# Designing a minibinder against an archaeal HPr protein

The target is an archaeal member of the HPr family of phosphocarrier proteins. Its binding site consists of the helical residues A17, R18, A21, I22, V24, Q25, K28, I48, L49 and L52, together with the loop residues K46 and N47.

Target sequence: MTREVRLKVVNKSGLHARPAAIFVQNAKSFSSRIVVRKNGKSADSKNILQLLSLGIDMGDEIEIVAEGPDEDKAIEHLTKLLLEVLPEQDK

The binder is a 92-residue minibinder that meets this site with its first and third helices.

Starting binder sequence: NNEEEEEEENRDWLLLLELVREEMEELFKKKIKEAEKKGDTKKAKKLRKMQKFISIILDYFIDKASKPDVKLTKEEKEIFFLMFKLIIKELQ

The predicted pose of the binder on its target:
């Protein structure tokens, strides 16, 4: 019904500016509803304003919840983006 | 290579600014429509003035970030985030 994962943000810039924009752009490619949570606060992963308002820094733990027809692919893709792609781009 | 890093930074800011502009446009459109449905013309007028002001500022930053040999200053980035926080607070 839903798919979720807990991640620790490892890129030095967290999810601010460039990493946040890239994350949102990638999240928009999926039809599932995708929510990011931090410390009891939630943001629509496809809304740059909401995501930036969470203030996600390096070392923060976040939860990504996806619900929809491509929920598994969304979680897999966004997990790889956060743990591998963005950290490599963010020296 | 500082030149390549500066160009990538501007491209990153352009992406961010374009996403923010898109979401701000939709947010203001929604808030104005809600105020008009309630007959709160005073709020709707205030929101339209805010939308116009924010649009001018975003156009300035987007235009500047779109130029390959122009870099957003530290002060401009700080002003952007300060304005972002104030706008979100007002719209909540």

Every structure and binding effect described here is computed, not measured. Each round changes the working design, meaning the best binder so far, and is compared with it. All changes are to the binder.

## Round 1: L19G

Does L19G undermine what the starting design does against the target?

Prediction: Yes, it undermines it severely. L19, in the first helix, rests against target A21, V24 and I48, whereas the glycine variant yields no reliable complex. Glycine removes the side chain that covers this nonpolar patch and may also destabilize the helix. L19 stays.

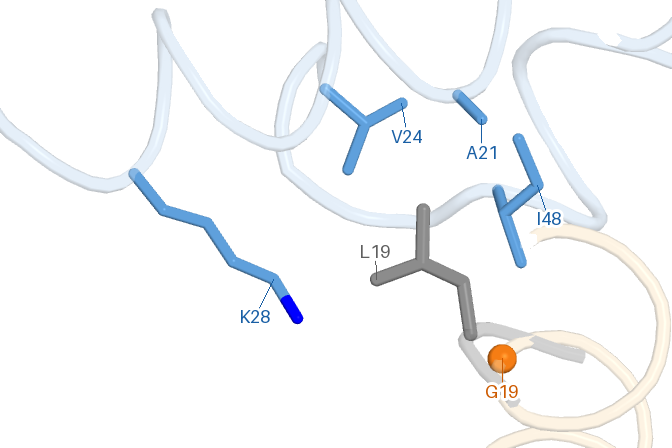
Binder change L19G near target A21, V24, K28 and I48, with the old side chain gray, the new one orange and target residues blue. Dashes in these pictures mark polar contacts in a single prediction; the text counts only contacts that most of the models share.

## Round 2: L15H

Would you expect L15H to loosen the binder's hold on the target?

Prediction: Yes, it loosens greatly. L15 lies one turn from L19 and touches target A21 and Q25. With histidine there, the binder cannot be placed with confidence. A rigid, polar ring is probably a poor substitute for leucine against the methyl group of target A21. L15 is kept.

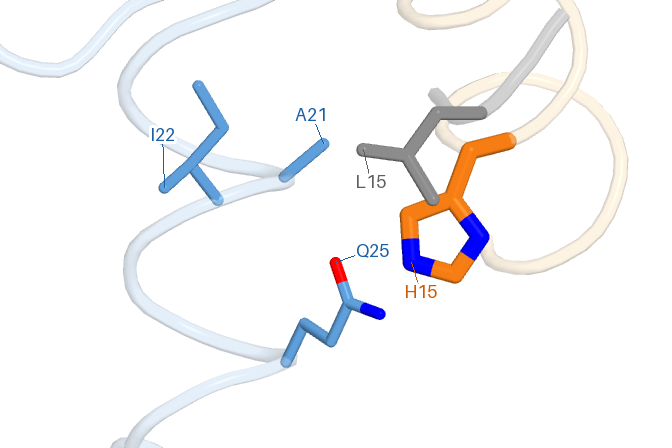
L15H beside target A21, I22 and Q25.

## Round 3: E5D, L19R and E22R

Do E5D, L19R and E22R together tend to improve or spoil binding?

Prediction: They spoil it badly. Beforehand, E5 has no lasting target contact, E22 grazes target K28, and L19 covers target A21, V24 and I48. Afterward, no dependable binding arrangement emerges. Arginine at 19 would push a charge into a nonpolar patch, and arginine at 22 could repel target K28, but their effects cannot be separated. All three are dropped.

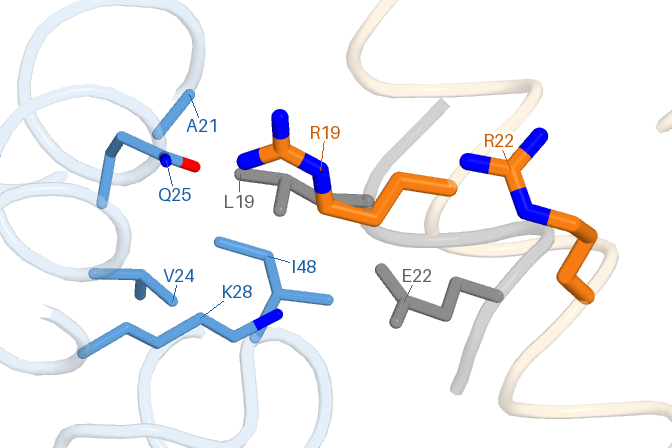
L19R and E22R with target A21, V24, Q25, K28 and I48.

## Round 4: L16F

What is the expected affinity change for the L16F variant?

Prediction: An increase. L16, in the first helix, contacts target A17, A21 and I48. Phenylalanine keeps these partners and also reaches target L52, suggesting that its flat ring fills hydrophobic space that leucine leaves open. F16 joins the working design.

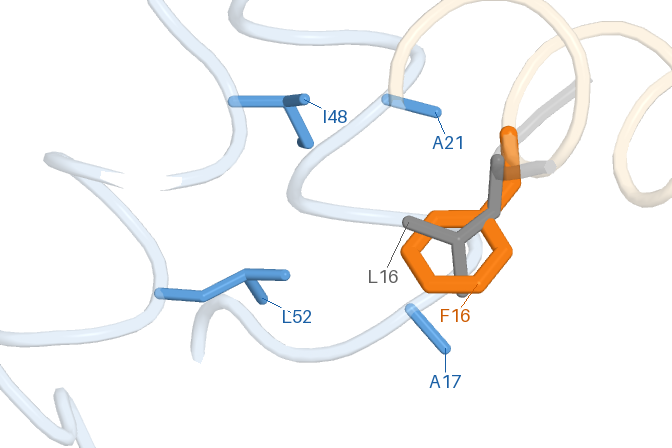
L16F among target A17, A21, I48 and L52.

## Round 5: D12E

How does D12E affect the binder's affinity for the target?

Prediction: There is no discernible effect. D12, in the first helix, lies against target R18 and forms a salt bridge with it. The longer glutamate preserves both interactions and extends to target I22, though a charged side chain probably gains little from that nonpolar neighbor. D12 remains.

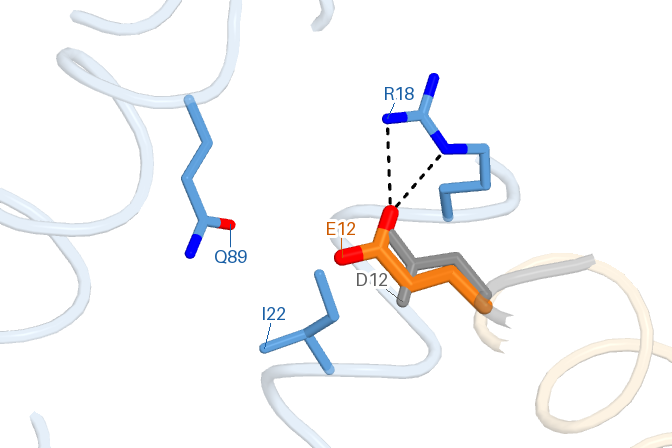
D12E near target R18, I22 and Q89.

## Round 6: W13E, F16N and F81M

What do W13E, F16N and F81M together do to binding?

Prediction: They weaken it sharply. In the working design, W13 leans on target R18, F16 sits among target A17, A21, I48 and L52, and the third helix's F81 touches target A17. The variant has no convincing docked structure. Three aromatic rings disappear at once, two in favor of polar groups, so the loss cannot be assigned to one change. None is kept.

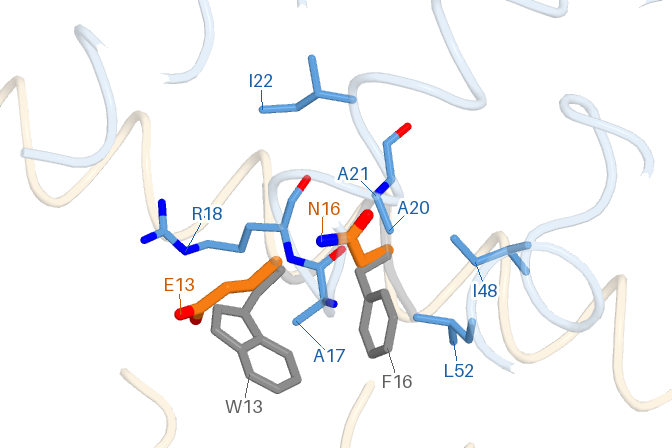
F16N and W13E, with the variant laid onto the earlier design's pose, near target A17, R18, A20, A21, I22, I48 and L52.

## Round 7: E23D

Does E23D undermine what the working design already does well?

Prediction: No, it builds on it. E23, in the first helix, lies against target N47, I48 and L49 and hydrogen-bonds to N47. Aspartate keeps those neighbors but bonds to the backbone of target I48 instead. The shorter side chain appears to position its carboxylate well for a backbone NH near the start of a target helix. D23 is carried forward.

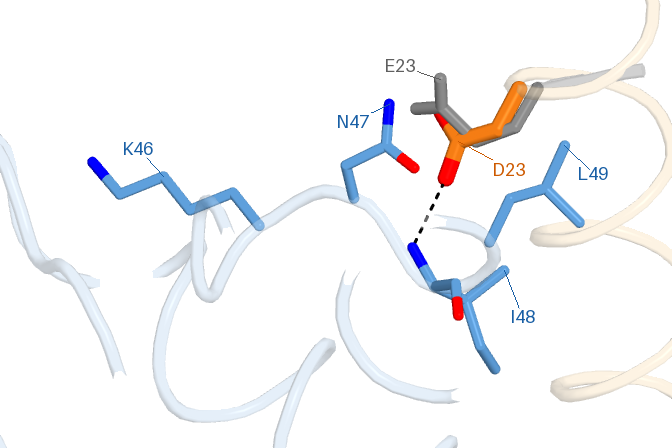
E23D beside target K46, N47, I48 and L49.

## Round 8: D23L

Would you expect D23L to loosen the binder's hold?

Prediction: Yes, it loosens drastically. D23 nestles against target N47, I48 and L49, hydrogen-bonding to the I48 backbone, while the leucine variant finds no trustworthy fit. Leucine's side chain cannot accept a hydrogen bond, as both glutamate and aspartate do here, and would likely leave a polar target group without a partner. D23 stays.

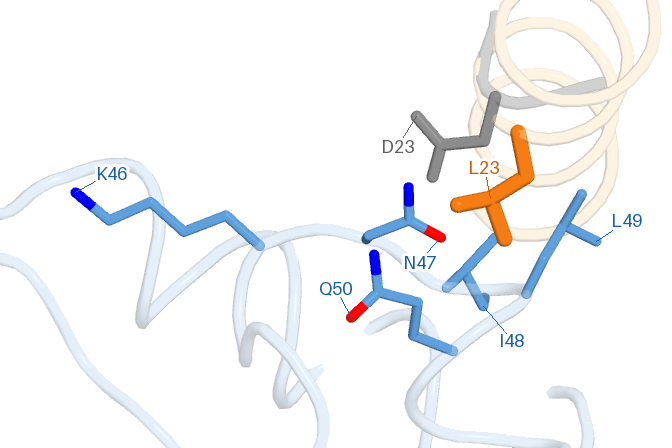
D23L, with the variant laid onto the earlier design's pose, near target K46, N47, I48, L49 and Q50.

## Round 9: L17F

Does L17F tend to improve or spoil binding?

Prediction: It tends to improve it. Neither leucine nor phenylalanine at this first-helix position touches the target consistently, although binder W13 picks up a contact with target R18. The larger ring may adjust packing within the binder, but the contacts do not establish a cause. F17 enters the working design.

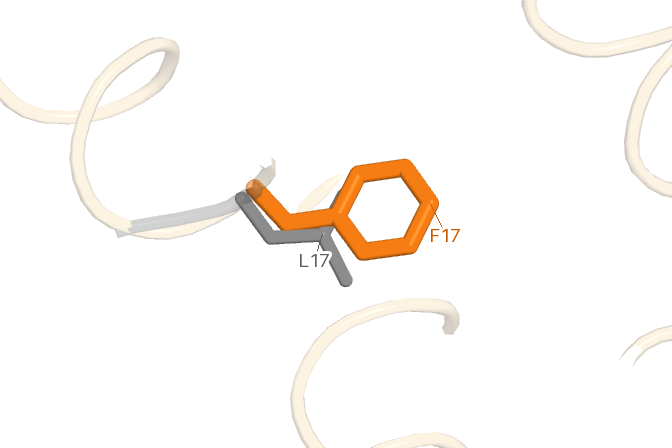
L17F, with no target residue close enough to be drawn.

## Round 10: F16E

What affinity change is expected for the F16E variant?

Prediction: A large decrease. F16 occupies the space lined by target A17, A21, I48 and L52, and with glutamate no credible complex forms in the model. None of those side chains can compensate a buried negative charge, which plausibly explains why leucine and phenylalanine fare so much better. F16 is retained.

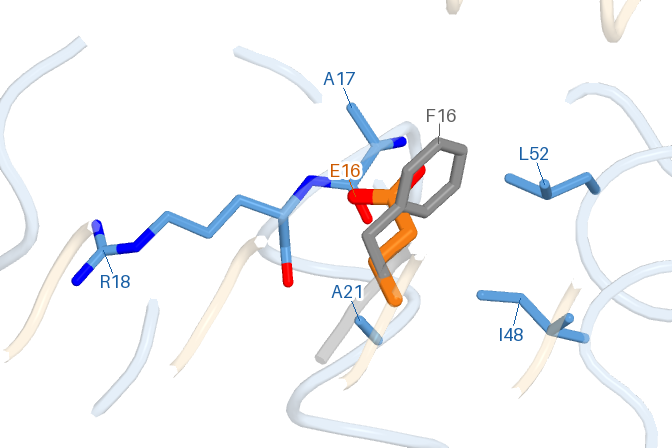
F16E among target A17, R18, A21, I48 and L52.

## Round 11: F16W

How does F16W affect affinity for the target?

Prediction: Affinity decreases steeply. Tryptophan keeps phenylalanine's contacts with target A17, A21, I48 and L52 and adds a hydrogen bond to the A17 backbone. However, binder E9 and W13 both lose contact with target R18. The double ring may be too bulky, shifting the neighboring part of the helix at a cost that the new bond cannot repay. F16 stays.

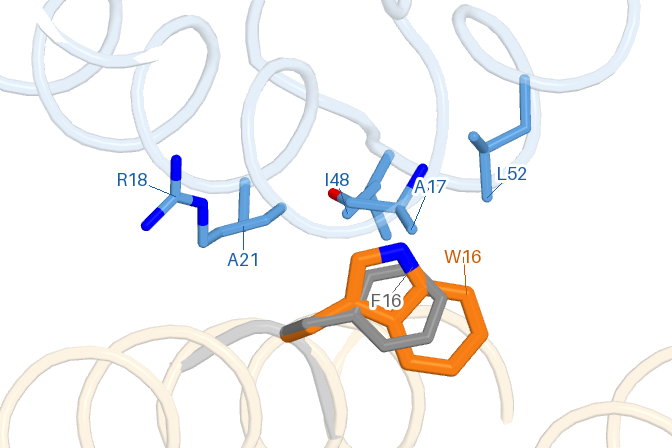
F16W among target A17, R18, A21, I48 and L52.

## Round 12: F81M

What does F81M alone do to binding?

Prediction: Nothing notable; binding holds steady. F81 touches target A17 from the third helix, while methionine makes no persistent target contact. That touch seems dispensable, which points toward W13E, F16N or both as the trouble in round 6. The working design keeps F81.

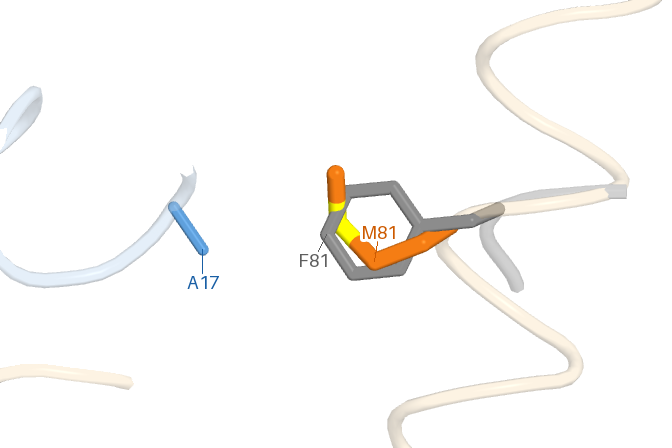
F81M beside target A17.

## Round 13: V20L

Does V20L undermine the working design's fit to the target?

Prediction: No, it keeps pace. V20, in the first helix, only brushes target I48 and L49, and the longer leucine settles against both. The chemistry suits these hydrophobic partners, yet the fuller contact brings no computed benefit. V20 remains.

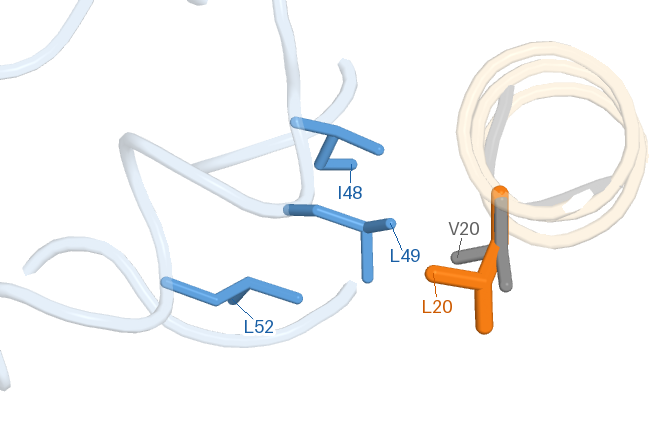
V20L near target I48, L49 and L52.

## Round 14: K37E

Would you expect K37E to loosen the binder's hold?

Prediction: No, the hold is essentially unchanged. Position 37 lies far along the first helix, where neither lysine nor glutamate engages the target. The charge reversal presumably faces solvent. K37 is kept.

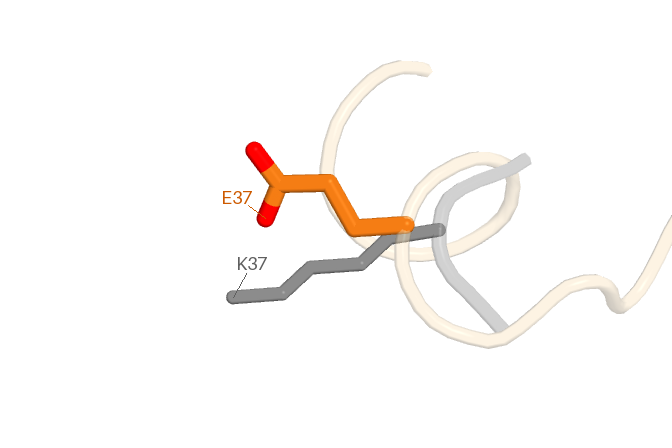
K37E, with no target residue near enough to show.

## Round 15: E8R, D12I and I88M

Do E8R, D12I and I88M together tend to improve or spoil binding?

Prediction: They tend to improve it. Position 8 makes no regular target contact before or after. I12 gives up aspartate's salt bridge to target R18 but lies against both R18 and I22, while binder E9 gains a salt bridge to R18. In the third helix, M88 reaches target L49, which I88 no longer touches reliably in the working design.

The combination plausibly adds nonpolar contact while keeping the target's arginine paired, though no single change can take the credit. All three are carried forward.

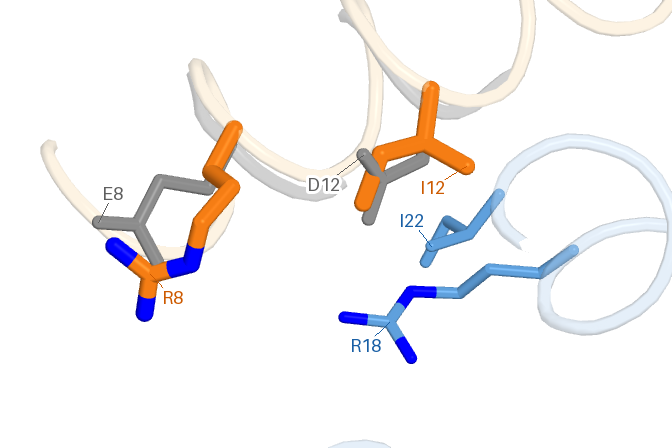
D12I and E8R near target R18 and I22.

## Round 16: E9Q, F16I and L19I

What is the expected affinity change with E9Q, F16I and L19I combined?

Prediction: A large decrease. Beforehand, E9 pairs with target R18, F16 contacts target A17, A21, I48 and L52, and L19 contacts target A21, V24, K28 and I48. The variant's placement is too uncertain to read contacts from. Glutamine removes the salt bridge's negative charge, and isoleucine, branching close to the backbone, may fit both hydrophobic spots poorly. Any of these could contribute, and all are discarded.

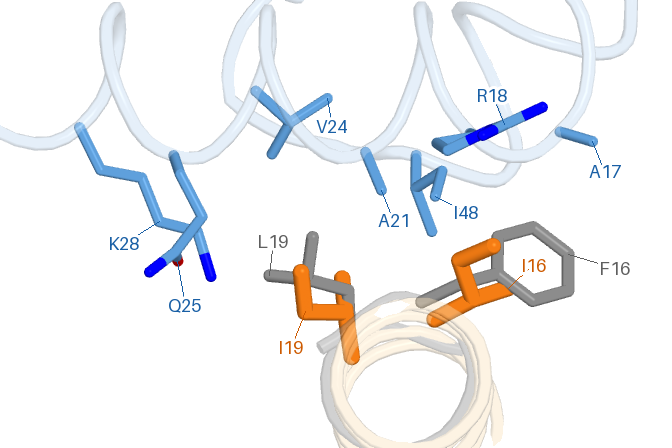
L19I and F16I with target A17, R18, A21, V24, Q25, K28 and I48.

## Round 17: E25A

How does E25A affect affinity for the target?

Prediction: There is no discernible effect. E25 has no stable target partner, and neither does alanine. Both residues suit a helix, so the first helix probably tolerates the swap easily. E25 stays.

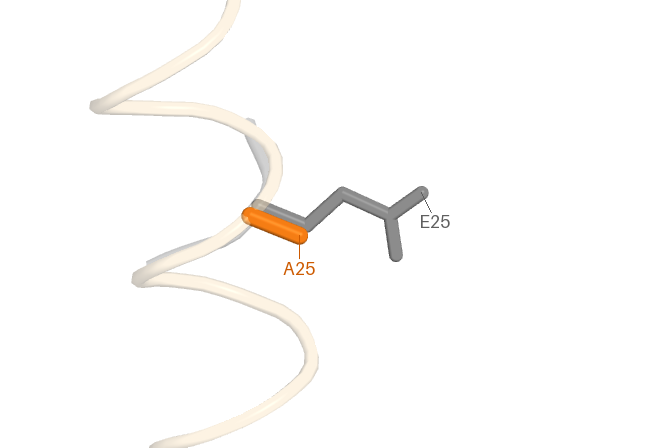
E25A, with no target residue within drawing distance.

## Round 18: E3L

What does E3L do to binding?

Prediction: Nothing notable. Position 3 sits at the start of the first helix and makes no sustained target contact with either side chain. The added hydrophobic group apparently has nothing on the target to cover. E3 remains.

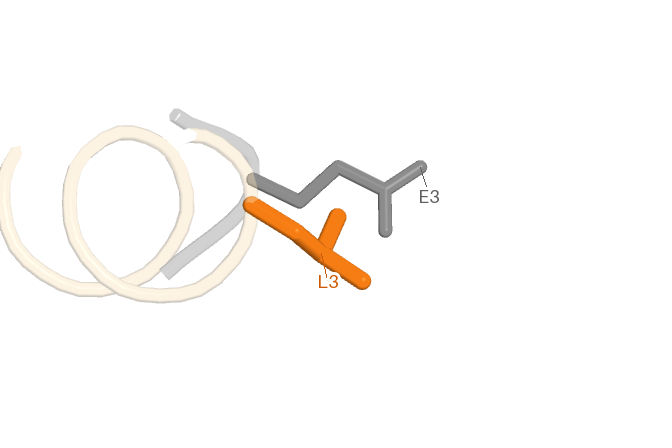
E3L, with no target residue close enough to appear.

## Round 19: F81M

Does F81M undermine the working design as it now stands?

Prediction: No, it keeps pace. This time methionine preserves phenylalanine's contact with target A17. The result matches round 12, where that contact disappears, again suggesting that it contributes little. F81 is retained.

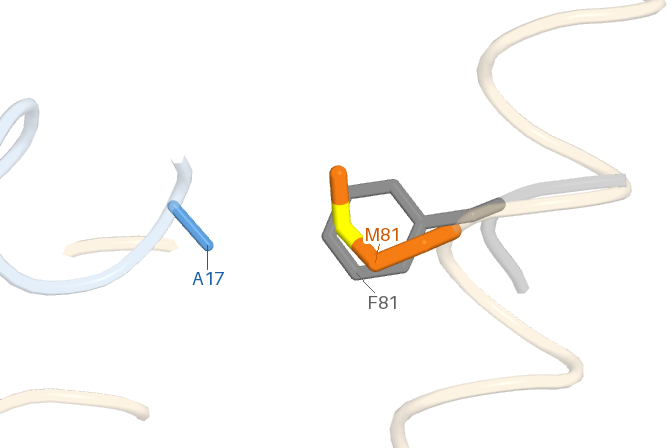
F81M next to target A17.

## The resulting design

The best design overall is the one from round 15, carrying E8R, D12I, L16F, L17F, E23D and I88M. It is predicted to bind far better than the starting design, and its interface is modelled with confidence.

Final binder sequence: NNEEEEERENRIWLLFFELVREDMEELFKKKIKEAEKKGDTKKAKKLRKMQKFISIILDYFIDKASKPDVKLTKEEKEIFFLMFKLIMKELQ

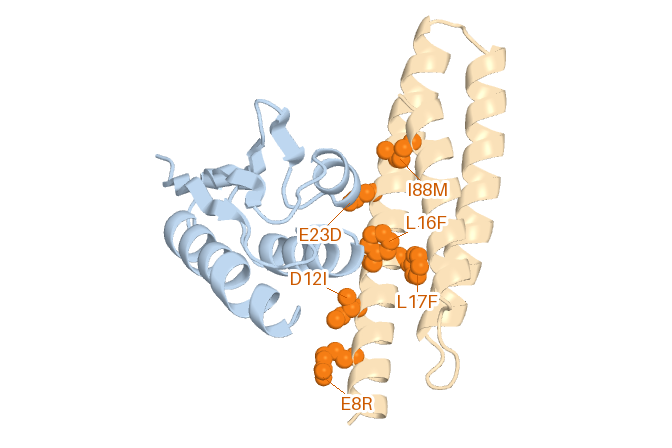
The whole final complex, with the target pale blue, the binder pale orange and side chains that differ from the start as orange spheres.

## What this target wants from a binder

The predictions favor a hydrophobic core along the binder's first helix: L15 against target A21 and Q25, F16 against target A17, A21, I48 and L52, and L19 against target A21, V24, K28 and I48. Size matters at 16, where phenylalanine outperforms both leucine and tryptophan. Binder M24, L27, F84 and M88 extend the nonpolar surface over target L49.

Two acidic side chains flank this core. Position 23 favors a short aspartate that hydrogen-bonds to the target I48 backbone. Target R18 has an acidic partner, finally E9, with I12 covering target R18 and I22, although that arrangement is supported only as part of a combined change. F17 is also favored, apparently indirectly.

The predictions argue against histidine at 15, glutamate or tryptophan at 16, glycine at 19 and leucine at 23, and cast doubt on arginine at 19 and isoleucine at 16 or 19, each tried only in combination. The changes tried at 3, 20, 25, 37 and 81 make little computed difference.